# Side-chain changes in a minibinder against a DUF4180 protein

The target is a bacterial DUF4180 domain-containing protein.

Target sequence: MNITVNEKDGSRVAVISSDSLIIKNVDDALDLLADVHYNHGCDKMLVRKENIVEDFFELSTRLAGEILQKYTNYQMAIAIVGEFGSYNSKSLNDFIYECNQGKKIVFRSTEEEALEALHSID

Starting binder sequence: MSARDRERRRRELIKFLQAAVRGYFEIAEIYDNLSKGASGEDKEFHDAEARRQVEEMKAVYARLVEAVNQ

Backbone model:
């Protein structure tokens, strides 16, 4: 796992890069949050869909709800980069739409769009 | 630990608990909005998730009230 910091006008985003799964459960998500915050000084992160276990994108597992609730409580903004239409899930599409109406939990198709969204947070 | 240190820790705890309460409300609102657009088992799931967030929030809120009243 490699973490690089993208910085724009004082805004700092931790960009997560890996060939493997990083977030497999709530504990992994909290470990990543702590690393991003304490070791990289970031309260914003960008993660690729491929680094997150597929159960996250099945809402009935409750994994997305629990992880994102913790991130919101700890004020960690997250962008998830990938293609999400292939899941063919109304519930997931609606969840993504609702998250994207806010600023702290965003889903984007490209890293550039995700960085733009994260850097727009105050 | 000094009185100044105890008061600083109390204020930091209050700020954290306030953020946590807001976090539970924000996630509950997402599920509430999903419920408005759903039916059947999906609606029941979203309603249950929204209720879970509110129930967890109540425990955090009680801690917040306690910290504020110290």
């Amino acid at each position: 796992m490699n973490i690089t910091v993208n910085e724009k006008d004082g805004s700092r985003v931790a960009v997560i890069s890996s060939d493997s799964l990083i977030i497999k459960n709530v504990d992994d998500a909290l470990d990543l949050l702590a690393d991003v915050h304490y070791n990289h000084g970031c309260d914003k992160m960008l993660v690729r869909k491929e680094n997150i276990v597929e159960d996250f994108f099945e809402l009935s597992t409750r994994l997305a709800g629990e992880i994102l609730q913790k991130y919101t409580n700890y004020q960690m903004a997250i962008a998830i980069v990938g293609e999400f239409g292939s899941y063919n899930s109304k519930s997931l599409n609606d969840f993504i739409y609702e998250c994207n109406q806010g600023k702290k939990i965003v889903f984007r198709s490209t890293e550039e769009e995700a960085l733009e969204a994260l850097h727009s947070i105050d | 630990m000094s009185a100044r240190d105890r008061e600083r820790r109390r204020r930091e705890l209050i700020k954290f608990l306030q953020a946590a309460v807001r976090g539970y409300f924000e996630i509950a609102e997402i599920y509430d909005n999903l419920s408005k657009g759903a039916s059947g088992e999906d609606k029941e799931f979203h309603d249950a998730e929204a209720r879970r967030q509110v129930e967890e929030m109540k425990a955090v809120y009680a801690r917040l009230v306690e910290a504020v009243n110290q």

All structures and binding effects described here are computed predictions, not laboratory measurements.

## 1. Asp42→His

Asp42, on the binder's second helix, only grazes target Ser91. Set against the starting design, which is the first baseline, the Asp42→His mutant shows a predicted loss in affinity. Histidine makes the same marginal contact, so the contacts do not explain the loss. Asp42 stays.

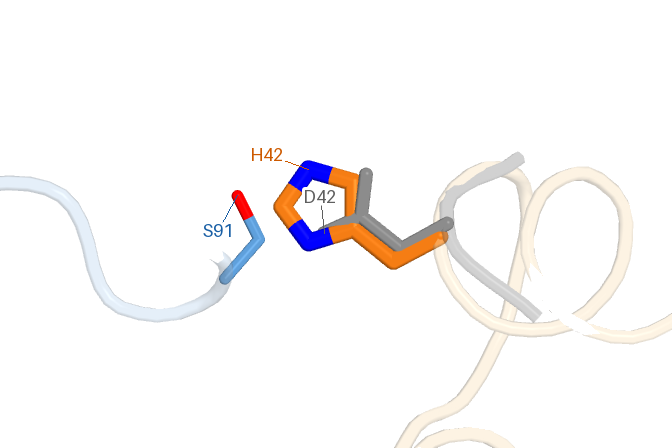
Binder Asp42→His beside target Ser91, with the old side chain in gray, the new one in orange and the target residue in blue. In every panel, a dashed line is a polar contact in that particular model; the description keeps to bonds found in a majority of the models.

## 2. His46→Phe

Binder His46, a turn further along, also just brushes target Ser91. Against the baseline, His46→Phe is predicted to win on binding. Phenylalanine rests against target Leu59, although binder Ile27 and Tyr31 lose their respective contacts with target Leu68 and Gly65. A nonpolar ring probably suits the leucine better than a polar imidazole does. Phe46 joins the baseline.

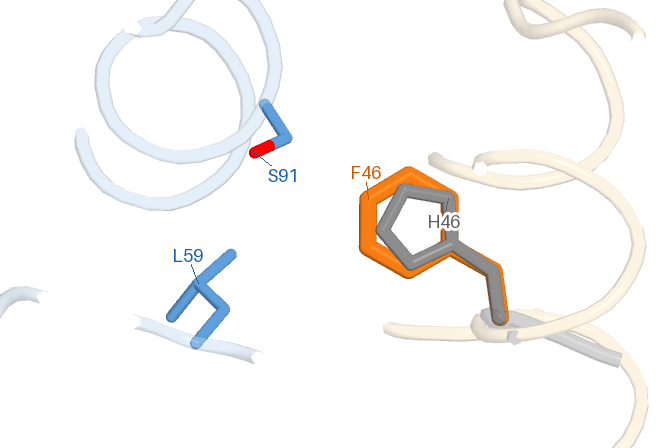
Binder His46→Phe with target Leu59 and Ser91.

## 3. Phe45→Ile

The adjacent binder residue, Phe45, lies across target Leu59, Ser60 and Arg62. For Phe45→Ile, the computed binding verdict is strongly unfavorable. Isoleucine reaches only Ser60, while binder Tyr31 gains packing and a hydrogen bond at the backbone of target Gly65. The shorter, branched side chain apparently cannot cover the surface that the ring does. Phe45 is retained.

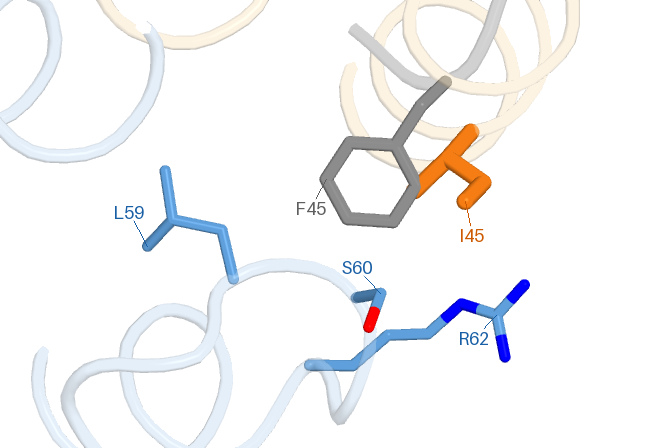
Binder Phe45→Ile with target Leu59, Ser60 and Arg62.

## 4. Ile27→Phe

Here Ile27→Phe is examined, at a site on the binder's first helix that currently contacts target Gln69. Predicted binding is enhanced by it. The ring keeps that contact and adds target Leu68 and the strand residue Ile105, which suggests that it fills a hydrophobic space isoleucine leaves partly empty. Phe27 is carried forward with Phe46.

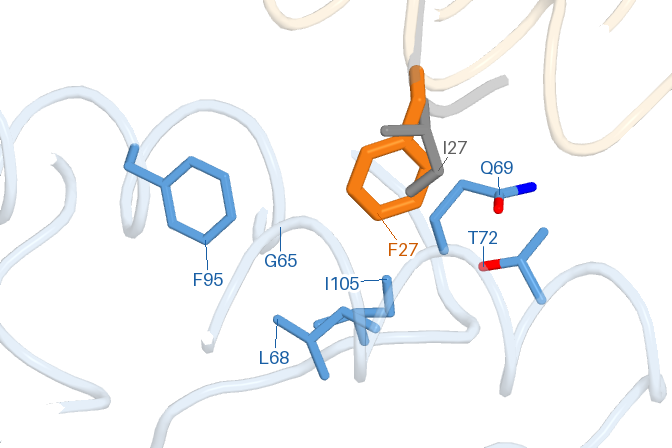
Binder Ile27→Phe among target residues including Leu68, Gln69 and Ile105.

## 5. Ala20→Tyr

Ala20, on the binder's first helix, sits against target Asn73. The Ala20→Tyr mutant, modelled with the target, shows a large loss in affinity. Tyrosine touches both Asn73 and target Tyr74, and other contacts appear elsewhere, but binder Gly37 loses its backbone hydrogen bond to target Lys90 and binder Phe46 leaves target Ser91. Such distant effects suggest that the added bulk shifts the whole binder. Ala20 stays.

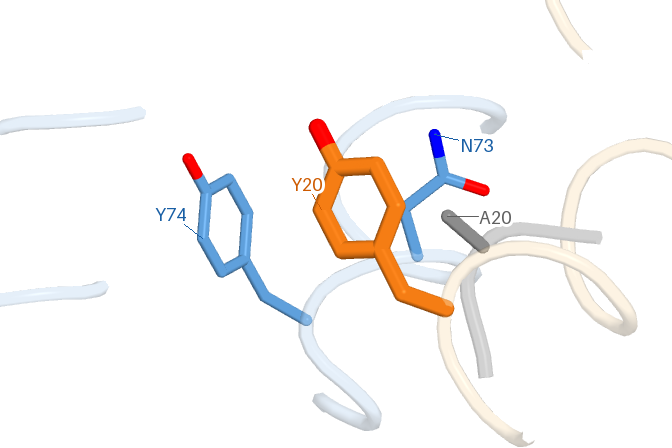
Binder Ala20→Tyr with target Asn73 and Tyr74.

## 6. Glu49→Asp

Glu49, on the binder's second helix, lies along the target loop residue Arg62 and forms a salt bridge with it. Against the baseline, Glu49→Asp is expected to lose on binding. Aspartate preserves the salt bridge but not the packing, while binder Ile30 picks up target Glu98. Glutamate's extra methylene thus seems to supply something that charge alone does not. Glu49 is kept.

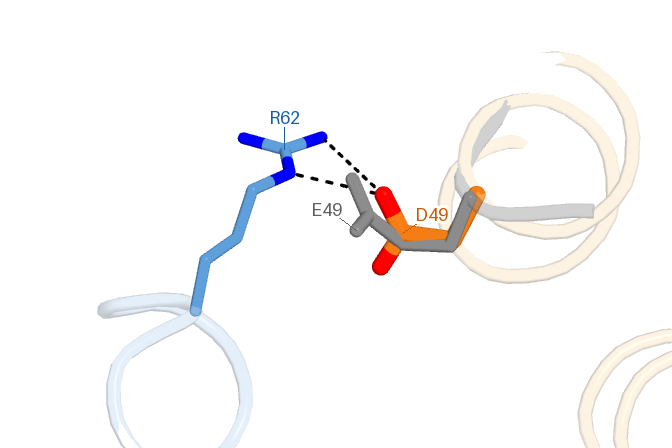
Binder Glu49→Asp with target Arg62.

## 7. Phe27→Leu

Binder Phe27 contacts target Leu68, Gln69 and Ile105. For Phe27→Leu, the predicted effect on binding is very unfavorable. Leucine holds only Gln69, and new hydrogen bonds from binder Tyr24 to target Asn73 and binder Gln53 to target Gln69 do not compensate. As with isoleucine, a hydrophobic side chain without the ring's reach appears insufficient. The baseline stands.

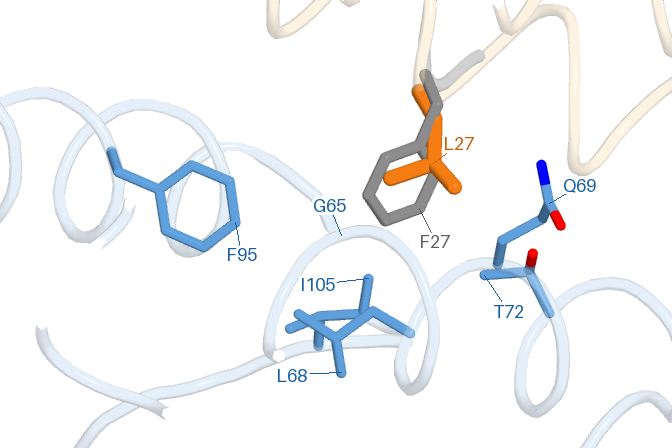
Binder Phe27→Leu among target residues including Leu68, Gln69 and Ile105.

## 8. Phe16→Trp, Phe27→Asn and Gln53→His

This mutant combines Phe16→Trp, Phe27→Asn and Gln53→His. In the baseline, binder Phe16 meets target Tyr74, Phe27 meets target Leu68, Gln69 and Ile105, and Gln53 skims target Gln69. Predicted binding is greatly diminished by the combination.

Trp16 adds target Asn73, and His53 remains marginal. Asn27 touches and hydrogen-bonds to Gln69 but gives up Leu68 and Ile105. That lost hydrophobic contact is a plausible cause, though the three changes cannot be separated. None is kept.

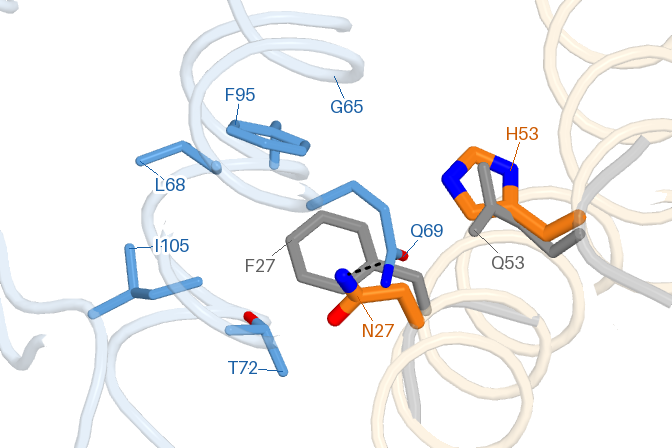
Binder Phe27→Asn and Gln53→His with target residues including Leu68, Gln69 and Ile105.

## 9. Glu26→Ile, Leu34→Ala and Glu55→Ala

Binder Glu26 grazes target Thr72, binder Leu34 lies against target Asp94, Phe95 and Glu98, and binder Glu55 has no consistent partner on the target. The mutant carrying Glu26→Ile, Leu34→Ala and Glu55→Ala shows a computed gain in affinity.

Ile26 still only grazes Thr72, Ala34 scarcely reaches Asp94 and Glu98, and Ala55 stays off the interface. Binder Asp42 settles onto target Ser91, while binder Asn33 loses its hydrogen bond to Glu98 and binder Phe45 leaves target Arg62. These contacts offer no clear explanation, and no single change can take the credit. All three enter the baseline.

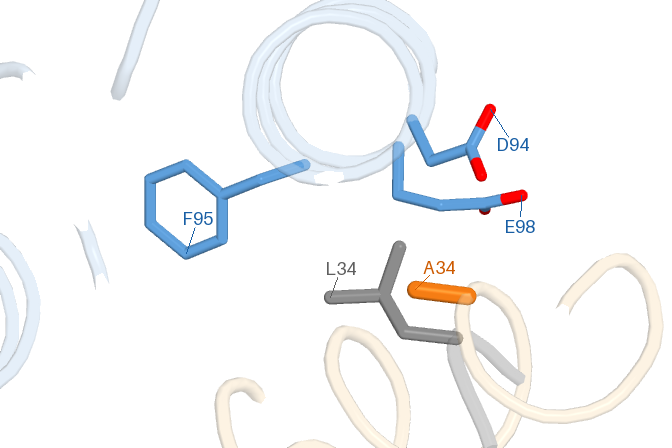
Binder Leu34→Ala with target Asp94, Phe95 and Glu98.

## 10. Phe27→Ile, Ala34→Leu and Phe46→His

Binder Phe27 now contacts target Leu68, Gln69, Thr72, Phe95 and Ile105. Binder Ala34 skims target Asp94 and Glu98, and binder Phe46 covers target Leu59, Ser91 and Asp94. Against the baseline, restoring the starting residues through Phe27→Ile, Ala34→Leu and Phe46→His is predicted to lose heavily on binding.

Leu34 recovers its earlier contacts, but Ile27 misses Phe95 and Ile105, and His46 only brushes Leu59 and Ser91. New hydrogen bonds to target Thr72 and Gln69 do not offset this. The result fits the earlier single changes at 27 and 46, without isolating position 34. The baseline is unchanged.

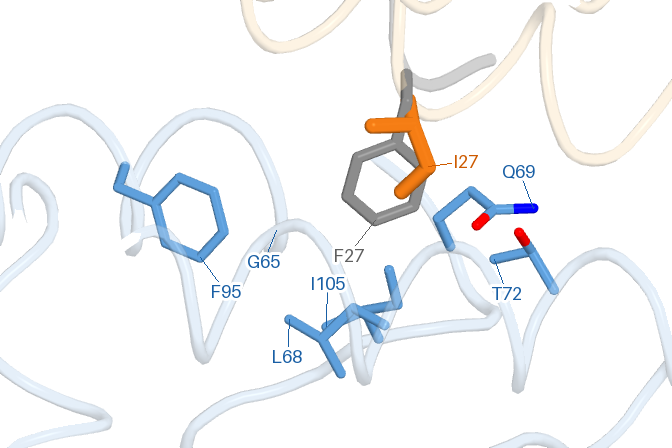
Binder Phe27→Ile among target residues including Leu68, Thr72, Phe95 and Ile105.

## 11. Phe46→Asp

Binder Phe46 spans target Leu59, Ser91 and Asp94. For Phe46→Asp, the modelled binding verdict is strongly unfavorable. The mutant cannot be placed reliably on the target, so its contacts are unknown. A short carboxylate would presumably uncover Leu59 and could repel Asp94. Phe46 remains.

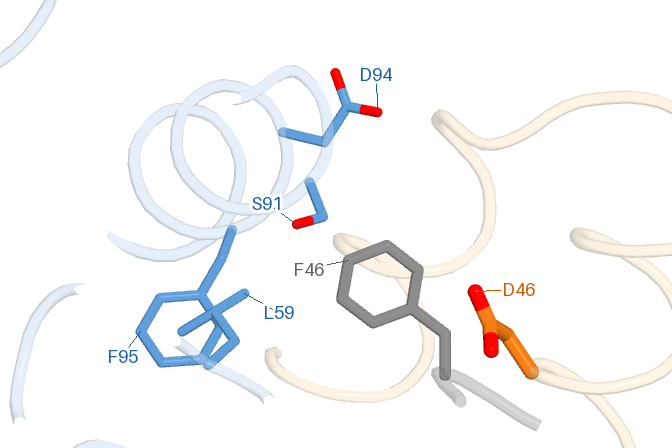
Binder Phe46→Asp, laid onto the baseline's pose, with target Leu59, Ser91, Asp94 and Phe95.

## 12. Phe16→Asn, Tyr31→Leu and Phe45→Trp

Here Phe16→Asn, Tyr31→Leu and Phe45→Trp are examined together. Binder Phe16 rests on target Tyr74, Tyr31 on target Phe95, and Phe45 on target Leu59 and Ser60. Computed binding is sharply diminished.

Asn16 makes no lasting contact, whereas Leu31 and Trp45 keep their predecessors' partners. Among other shifts, binder Glu49 stops packing against target Arg62. Uncovering Tyr74 may contribute, but a poorer fit at 31 or 45 cannot be excluded. All three changes are dropped.

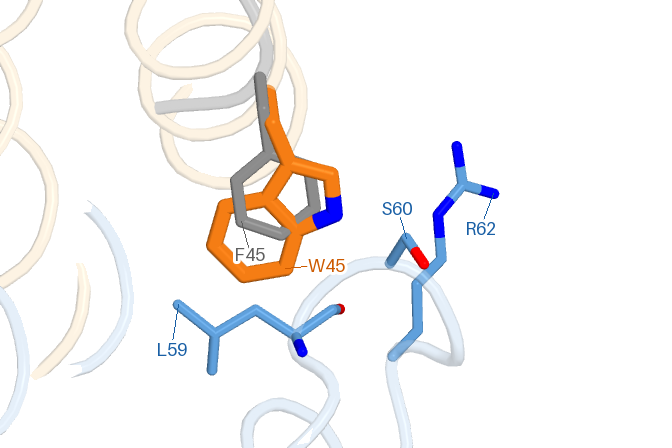
Binder Phe45→Trp with target Leu59, Ser60 and Arg62.

## 13. Phe46→Gln

Phe46→Gln replaces the binder ring that contacts target Leu59, Ser91 and Asp94. Modelled with the target, this mutant shows a large loss in affinity. Glutamine makes only glancing contact with Leu59 and Ser91. Binder Ala34 gains packing on Asp94, and binder Glu49 loses it on target Arg62. Since glutamine is neutral, the likely shortcoming it shares with histidine and aspartate is a lack of broad nonpolar surface. Phe46 stays.

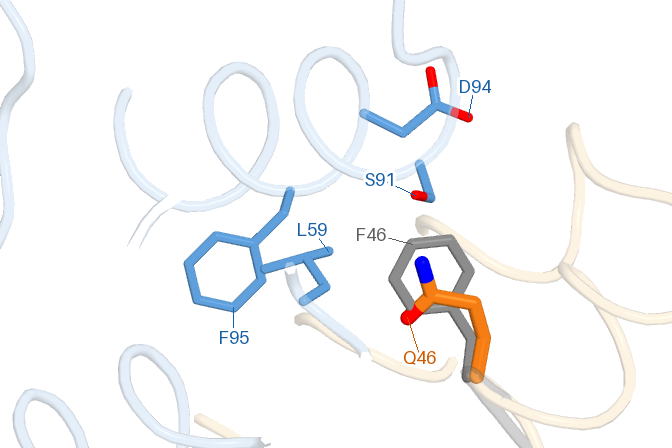
Binder Phe46→Gln with target Leu59, Ser91, Asp94 and Phe95.

## 14. Tyr24→Gln

Tyr24, on the binder's first helix, leans on target Gln69. Against the baseline, Tyr24→Gln is expected to lose on binding. Glutamine only skims target Gln69 and Asn73, though binder Gln53 gains a hydrogen bond to Gln69. The ring's packing is probably worth more than a polar bond that must compete with water. Tyr24 is retained.

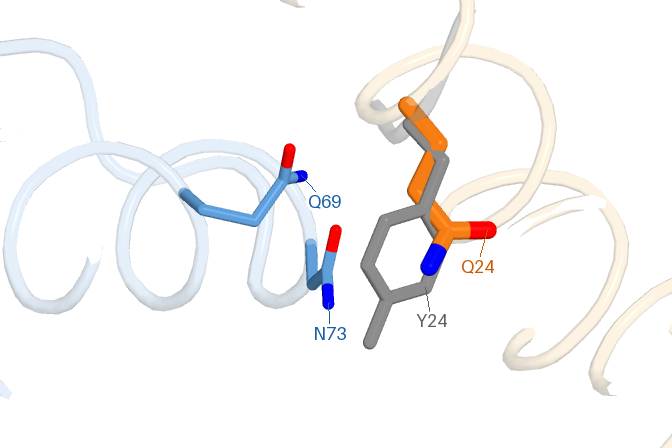
Binder Tyr24→Gln with target Gln69 and Asn73.

## 15. Ala19→Leu

Ala19, on the binder's first helix, touches the target loop residue Gln75. For Ala19→Leu, the predicted binding verdict is roughly neutral. Leucine contacts the same residue and finds no other, suggesting that the site has room for extra bulk but little use for it. The baseline keeps Ala19.

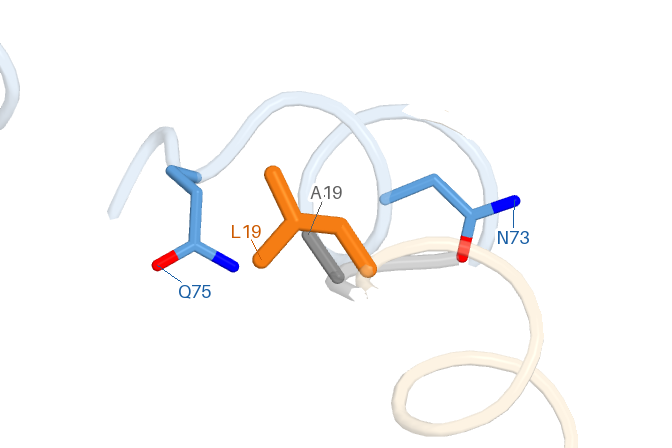
Binder Ala19→Leu with target Asn73 and Gln75.

## 16. Phe27→Tyr

Here Phe27→Tyr adds a hydroxyl to the binder ring seated among target Leu68, Gln69, Thr72, Phe95 and Ile105. Predicted binding is diminished by it. Tyrosine hydrogen-bonds to Thr72 and the Leu68 backbone and keeps most of the packing, but loses Phe95. The new bonds may not repay the cost of burying a polar group, while the preserved ring could explain why the loss is smaller than with leucine. Phe27 stays.

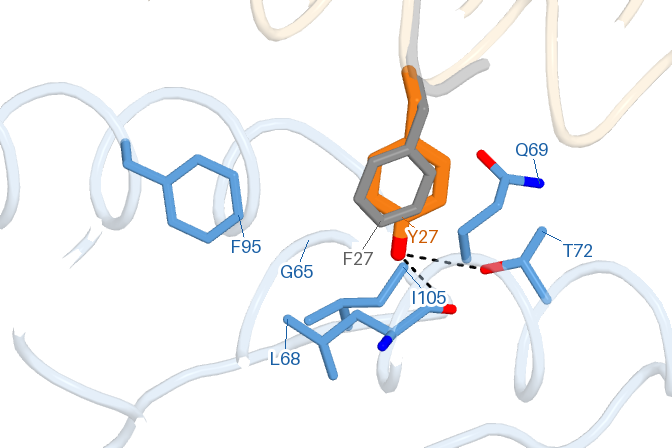
Binder Phe27→Tyr among target residues including Leu68, Thr72, Phe95 and Ile105.

## 17. Phe45→Leu

Binder Phe45 covers target Leu59 and Ser60. The Phe45→Leu mutant shows a computed loss in affinity. Leucine holds Leu59 but not Ser60, whereas isoleucine earlier holds only Ser60. Neither aliphatic side chain seems broad enough to span both. Phe45 is kept.

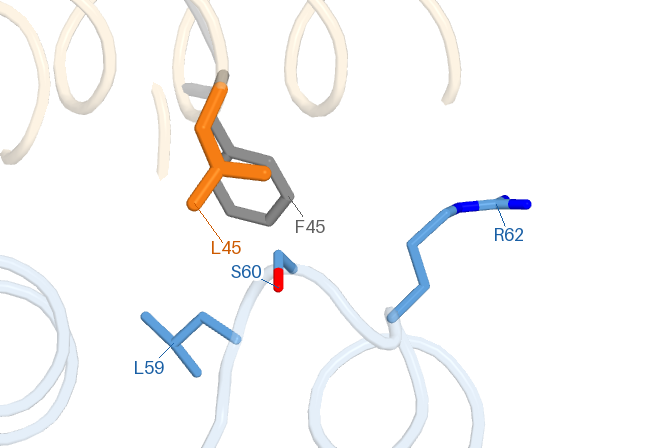
Binder Phe45→Leu with target Leu59, Ser60 and Arg62.

## The best design

The best design is mutant 9, which differs from the start by Glu26→Ile, Ile27→Phe, Leu34→Ala, His46→Phe and Glu55→Ala. It is predicted to bind far better than the starting design, and its interface is modelled with confidence.

Final binder sequence: MSARDRERRRRELIKFLQAAVRGYFIFAEIYDNASKGASGEDKEFFDAEARRQVAEMKAVYARLVEAVNQ

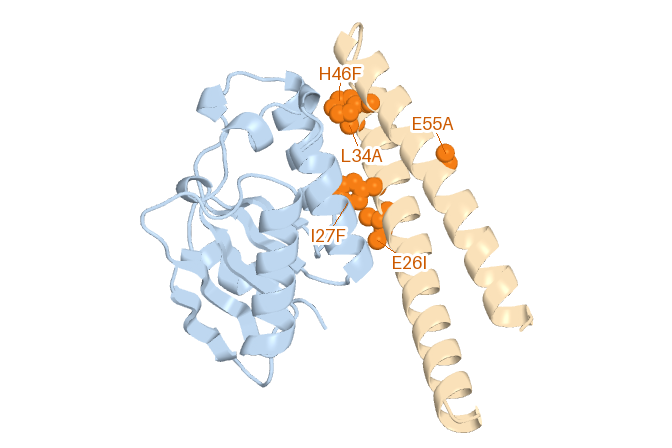
The final complex, with the target in pale blue, the binder in pale orange and the side chains that differ from the start as orange spheres.

## What the target wants from a binder

The predictions favor an interface carried by three binder phenylalanines. Phe27 reaches a largely hydrophobic site formed by target Leu68, Gln69, Thr72, Phe95 and Ile105. Phe45 and Phe46 share target Leu59, with the former extending to Ser60 and the latter to Ser91 and Asp94.

Around these rings, the predictions prefer binder Tyr24 against target Gln69, binder Asp42 over histidine near target Ser91, and a glutamate at 49 long enough both to pair with and to pack against target Arg62. Binder position 20 appears to need a small side chain, whereas 19 tolerates leucine. Binder Ile26, Ala34 and Ala55 are supported only as a group, and the separate roles of Phe16, Tyr31 and Gln53 remain unresolved.

The predictions argue against aliphatic side chains at binder positions 27 and 45, polar or acidic ones at 46, and a bulky ring at 20. They also disfavor giving up aromatic packing at 24 or 27 in exchange for extra hydrogen bonds.